# Point mutations in a minibinder against an Fe2OG dioxygenase domain-containing protein

The target is an Fe2OG dioxygenase domain-containing protein from Pseudomonadota.

Target sequence: MSENETKKDVPLTSIKQLENIRLNKNFCSIVHTDILSTKQCEAINKEIVPELWSDVSTKDTNIIKNIQRQPLPMNTDGWPLTYFLAGLKEADSEKFKFDLRGFMDNDAPTLWQFPKGSSYDWHVDIGNNFPTRKLSFIVQLSDPKDYEGGDVEFLNSKTDKESLRQQGKLIIFPSFITHRMSKVTKGVRHAIVGWVHGPTFF

Starting binder sequence: MTLKERLEKKIKIIEKLAEKVEKKHGETKVTRAAKYKPGLMENILGSKAYELTPKETLEEFDKFFDKAIKVLKKDLKKPK

Backbone model:
Amino acid sequence: MSENETKKDVPLTSIKQLENIRLNKNFCSIVHTDILSTKQCEAINKEIVPELWSDVSTKDTNIIKNIQRQPLPMNTDGWPLTYFLAGLKEADSEKFKFDLRGFMDNDAPTLWQFPKGSSYDWHVDIGNNFPTRKLSFIVQLSDPKDYEGGDVEFLNSKTDKESLRQQGKLIIFPSFITHRMSKVTKGVRHAIVGWVHGPTFF
Amino acid sequence: MTLKERLEKKIKIIEKLAEKVEKKHGETKVTRAAKYKPGLMENILGSKAYELTPKETLEEFDKFFDKAIKVLKKDLKKPK
């Protein structure tokens, strides 16, 4: 066996050697689109069972303050999750081009509550606990007039906060993007929060 | 009792309670929500995925199951 076939020097990579790789200059994008009507959001909100709110558990308890979640209500045909899949696939084909495999039973999308005083400090969604997370998504369920604060913010990114607050907005971003929710100072915010999974980034 | 054995026990309790509530009152948003996480956990418990599920996530399921049992028992007591 020749030395070229079994043992090679690792050369400095020139730009010409990169010509045949896939390049995506948009993979750090934050995408948003209207996915639910206000009537659909209110229909989902009516399915909330107040006794079933459960505190959101994370490994780093210092970054979450007073946030709860419960099961996402769905029709027998899978709505509203089927709507979200369409928006997520469209955003992926246009911007991210990740290897997406779907939702996972141990990390299924859920309905979240953010009462007055709640906050979620700067974090990323991907980590050793959930190394398969690829895309994070949020669906705004509350009328933006029903709460103050509670803005989703992205580190070193310009976003239109008013657009992101709109009831029925689907917000999509790579799970490695640093983000937070500012403190809710009045009222209660509700949103759907979920992740699309696939092979780990390597 | 291990966490896995506790989860398995609570799943069976929830399934039995939800069935009784549904026979008495029909399907409700409570019975749908209370059965959601037991259904997901049943898939996990029978597979390697249980060992891959973070401990914090399993503990959140465990606490949710206690809430679900409590609400289902309350609803079962309501008159038809």

All structures and binding outcomes described here are computed, not measured.

## Lys67→Glu

Binder Lys67, in helix 4, rests against target Trp53 and hydrogen-bonds to its backbone. Lys67→Glu is predicted to be a strongly affinity-reducing mutation. No reliable pose emerges, possibly because glutamate cannot donate that hydrogen bond and brings negative charge near target Glu51.

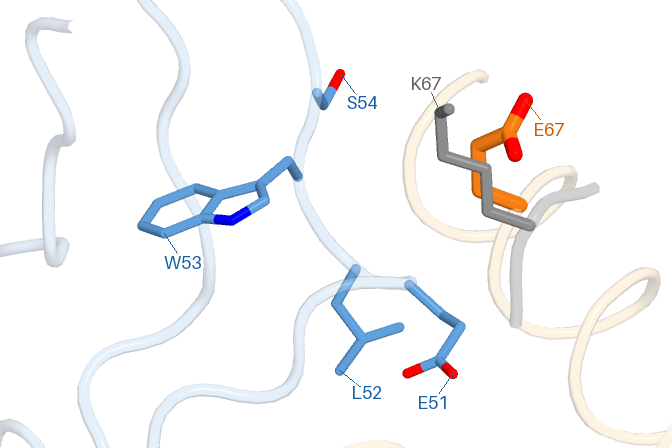
Lys67→Glu beside target Glu51, Leu52, Trp53 and Ser54, with the old side chain gray, the new one orange and target residues blue. Only one of the repeated predictions is pictured each time, with dashes for its possible hydrogen bonds; the discussion ignores those that don't recur across predictions.

## Asn43→His

Binder Asn43, in helix 2, hydrogen-bonds to target Asp105. After Asn43→His, the modelled interface is much less stable. The binder cannot be placed with confidence; the bulkier ring may not reproduce the amide's bonding geometry.

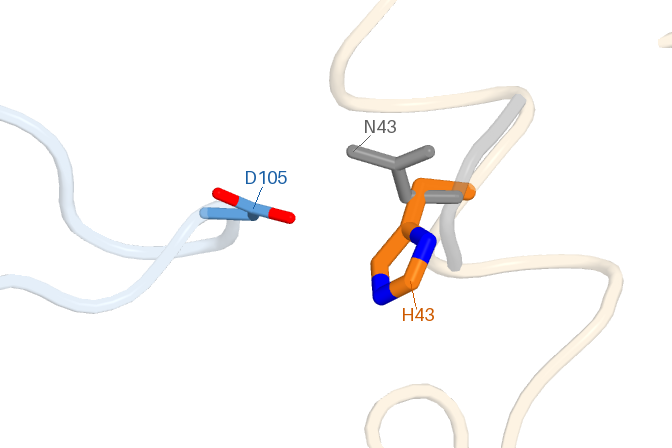
Asn43→His, overlaid on the earlier pose, near target Asp105.

## Ala68→Tyr

Binder Ala68, in helix 4, only grazes target Leu52. Predicted binding of the Ala68→Tyr variant is severely impaired. Tyrosine lies against Leu52, but binder Leu40 loses contact with target Asp105, suggesting that the ring is accommodated at a cost elsewhere.

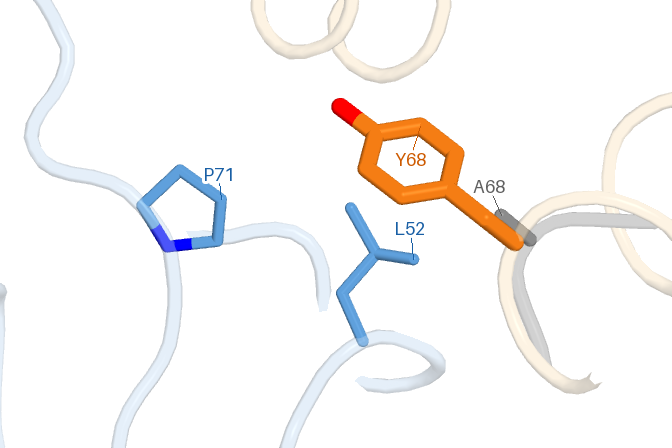
Ala68→Tyr with target Leu52 and Pro71.

## Lys29→Glu

Binder Lys29, in helix 2, hydrogen-bonds to the backbone of target Lys46 and Ile48 and leans on Glu47 and Val49. With Lys29→Glu, computed binding appears greatly diminished. The pose becomes uncertain, probably because a carboxylate cannot donate to backbone carbonyls and would repel Glu47.

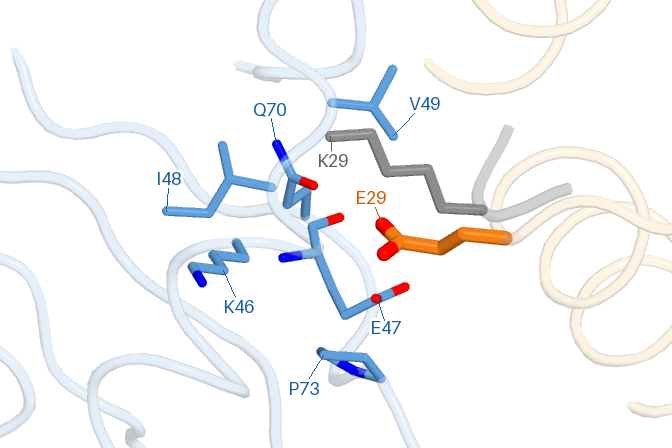
Lys29→Glu, overlaid on the earlier pose, with target Lys46, Glu47, Ile48, Val49, Gln70 and Pro73.

## Ala68→Phe

This variant replaces binder Ala68, at the edge of target Leu52, with phenylalanine. Predicted binding goes down. The ring meets Leu52 and binder Tyr36 reaches target Leu72, but three contacts disappear: binder Leu40 with target Asp105, Glu60 with the Ser57 backbone, and the packing of Lys67 on Trp53. The penalty is smaller than with tyrosine, yet both rings seem too bulky here.

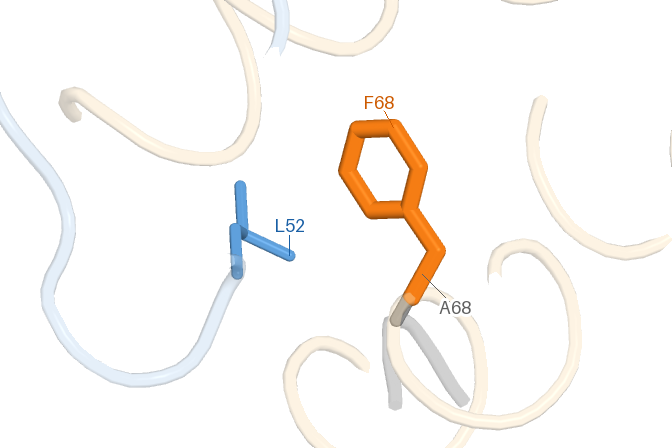
Ala68→Phe beside target Leu52.

## Phe64→Leu

Binder Phe64, in helix 4, sits against target Leu52 and Pro71. Phe64→Leu is expected to reduce affinity sharply. No dependable pose is found. Leucine is still hydrophobic, but probably lacks the reach and flat surface to cover both residues.

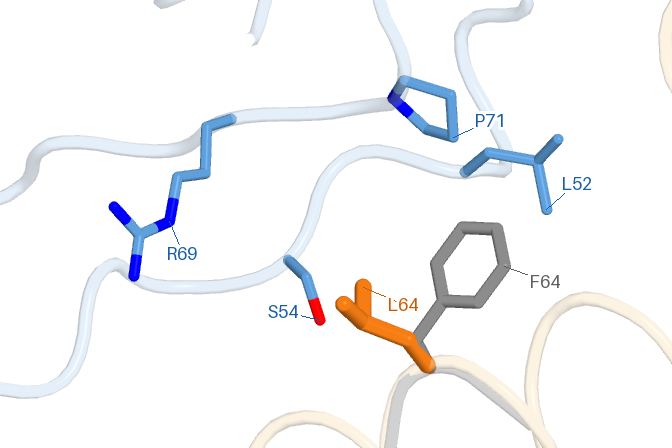
Phe64→Leu, overlaid on the earlier pose, with target Leu52, Ser54, Arg69 and Pro71.

## Glu60→Met

Binder Glu60, in helix 4, forms a salt bridge with target Arg69 and a hydrogen bond to the Ser57 backbone. The predicted interface after Glu60→Met is far less stable. The model settles on no clear pose, consistent with a neutral side chain giving up both polar interactions.

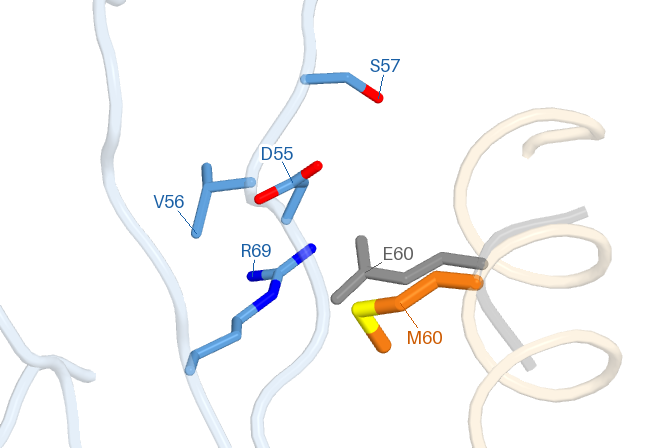
Glu60→Met with target Asp55, Val56, Ser57 and Arg69.

## Glu60→Ile

Here isoleucine replaces binder Glu60, the partner of target Arg69 and Ser57. Modelled binding is heavily impaired, and the pose is again unresolved. A flexible and a branched hydrophobic residue fare similarly, pointing to loss of the carboxylate as the common cause.

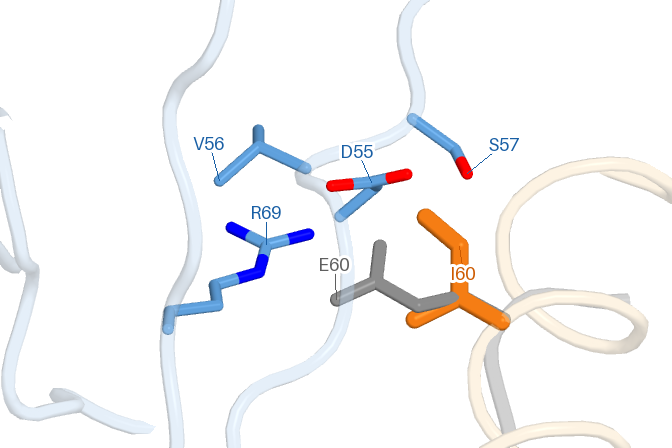
Glu60→Ile, overlaid on the earlier pose, with target Asp55, Val56, Ser57 and Arg69.

## Ala33→Asp

Binder Ala33, in helix 2, lightly brushes target Val49, Leu52 and Pro71. In the presence of Ala33→Asp, predicted binding appears much weaker. No convincing pose results, perhaps because a charge is costly to bury against this nonpolar patch.

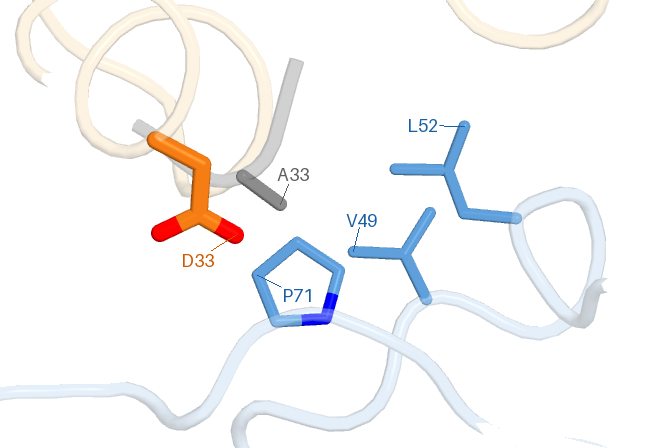
Ala33→Asp, overlaid on the earlier pose, with target Val49, Leu52 and Pro71.

## Lys37→Leu

Binder Lys37, in helix 2, lies near the similarly charged target Arg69. With Lys37→Leu, computed binding falls steeply. The binder has no well-defined placement. Removing an apparent repulsion might have helped, so the contacts do not explain this result.

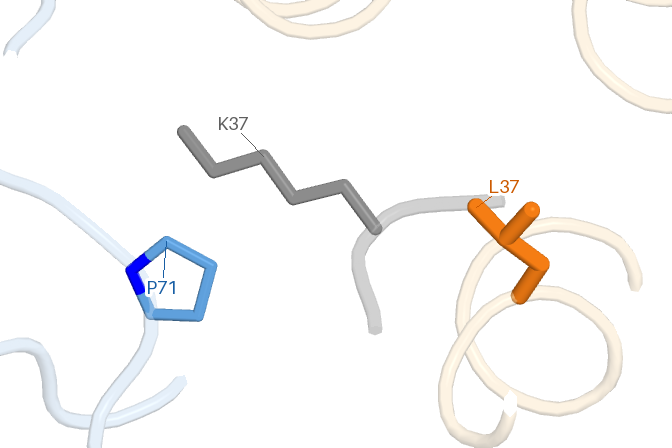
Lys37→Leu, overlaid on the earlier pose, near target Pro71.

## Thr57→Ile

Binder Thr57, in helix 4, makes marginal contact with target Asn106 and Phe130. Thr57→Ile is predicted to lower affinity greatly. The pose shifts, leaving isoleucine without a consistent partner. Binder Ile44 now touches target Pro71 and forms a backbone hydrogen bond with Arg69, while binder Lys48 bonds to the target Asp55 backbone. Binder Tyr36 leaves target Pro71, and binder Asn43 and Ile44 leave target Asp105. The new contacts apparently do not compensate, and the trigger for the shift is unclear.

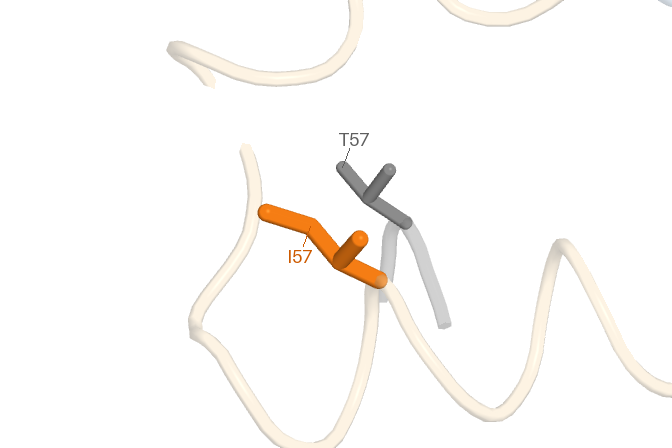
Thr57→Ile, with the old binder overlaid on the new pose and no target residue close enough to draw.

## Glu56→Asp

Binder Glu56, in helix 4, rests on target Lys59. After Glu56→Asp, the modelled interface is more stable, and this variant becomes the best design so far. Aspartate only skims target Ser57, Thr58 and Lys59, but binder Lys37 gains packing on target Pro71, and binder Lys67 on target Leu52. The shorter side chain keeps its charge and may let the helices settle more closely.

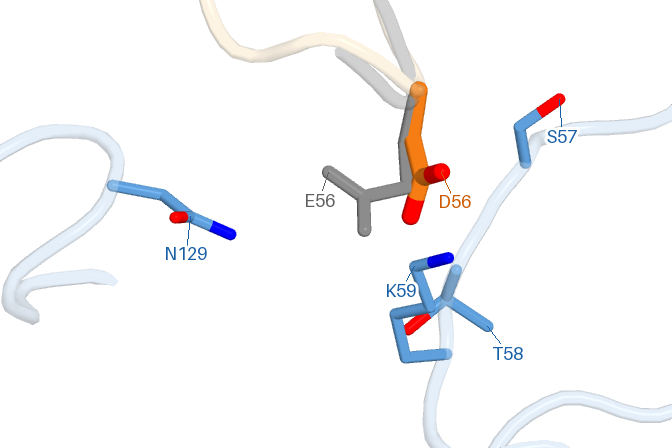
Glu56→Asp with target Ser57, Thr58, Lys59 and Asn129.

## Val71→Leu

In the Asp56 design, binder Val71 of helix 4 contacts target Glu51 and Leu52. Predicted binding of the Val71→Leu variant is badly impaired. Leucine keeps both contacts, but binder Val30 loses target Val49, Lys67 loses Leu52, and Lys37 is no longer near Arg69. The extra length may push neighbouring residues off the target.

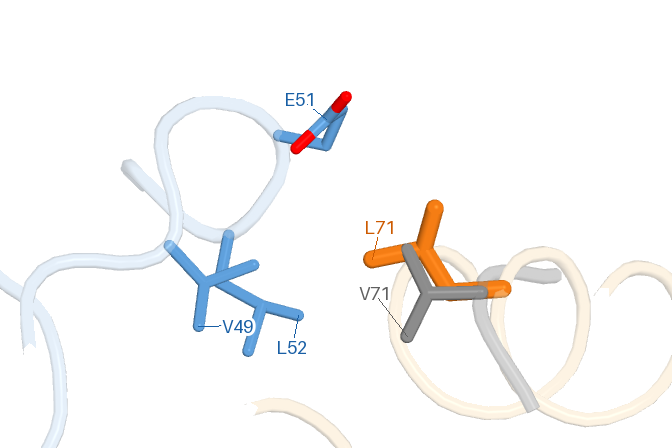
Val71→Leu with target Val49, Glu51 and Leu52.

## Leu45→Ile

Binder Leu45 lies in a loop and has no persistent contact with the target. With Leu45→Ile, computed binding appears enhanced, making the Glu56→Asp/Leu45→Ile variant the best design so far. Isoleucine has no persistent target contact either, so the contacts offer no explanation; an effect on loop shape is possible.

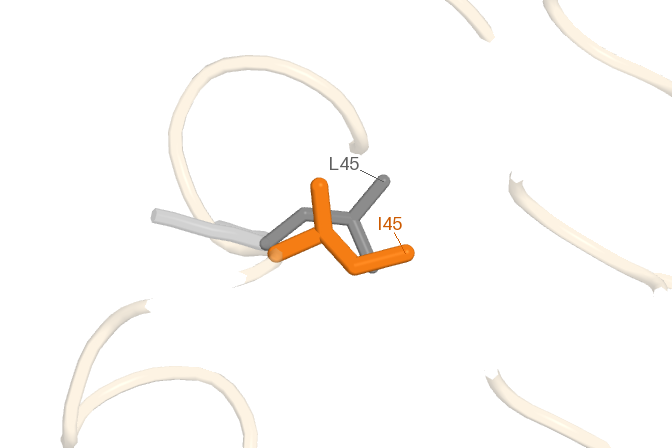
Leu45→Ile, with no target residue close enough to draw.

## Ala33→Lys

In the Ile45/Asp56 design, lysine replaces binder Ala33, which just reaches target Val49, Leu52 and Pro71. Predicted binding goes down. Lysine hydrogen-bonds to target Gln70 and the Glu47 and Pro71 backbones, and lies along Val49 and Pro71. The pose shifts, and binder Tyr36 gains contacts with target Leu72, Ala108 and the Pro109 backbone. However, binder Lys29 loses its bond to target Ile48, Lys37 leaves Pro71, and Leu40 leaves Asp105. Together with Ala33→Asp, this suggests that the site suits a small, uncharged residue.

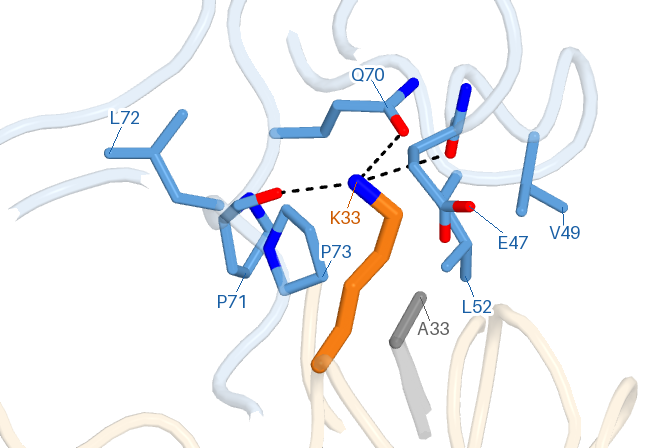
Ala33→Lys with target Glu47, Val49, Leu52, Gln70, Pro71, Leu72 and Pro73.

## The resulting design

The best design overall carries Leu45→Ile/Glu56→Asp. Its predicted binding is far better than that of the starting binder, and its interface is modelled with confidence.

Final binder sequence: MTLKERLEKKIKIIEKLAEKVEKKHGETKVTRAAKYKPGLMENIIGSKAYELTPKDTLEEFDKFFDKAIKVLKKDLKKPK

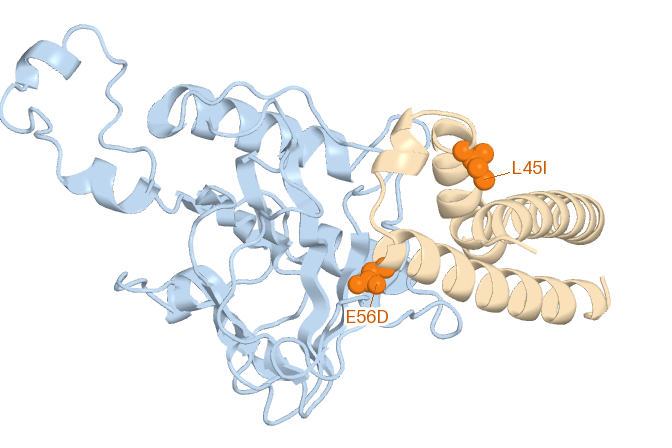
The final complex, with the target pale blue, the binder pale orange and the side chains that differ from the start as orange spheres.

## What the target wants from a binder

The predictions favor a nonpolar core flanked by specific polar contacts, supplied mainly by binder helices 2 and 4. Binder position 64 appears to need a broad aromatic side chain over target Leu52 and Pro71. Position 60 favors a carboxylate for target Arg69 and Ser57, and position 43 favors asparagine for target Asp105. Lysine is preferred at 29, against the target Lys46 and Ile48 backbone, and at 67, which finally lies along target Leu52, Trp53 and Ser54. Lys37 is also worth keeping despite its proximity to target Arg69.

Binder Val30, Arg32, Tyr36, Leu40, Ile44, Thr53 and Pro54 also contact the target, but are untested.

Elsewhere the predictions favor compact side chains: alanine at binder positions 33 and 68, valine at 71, threonine at 57 and aspartate at 56, next to target Lys59. Isoleucine is preferred at 45, away from the interface. They disfavor negative charge at 29, 33 or 67, hydrophobic replacements for Glu60, and added bulk that gains local contacts while displacing others.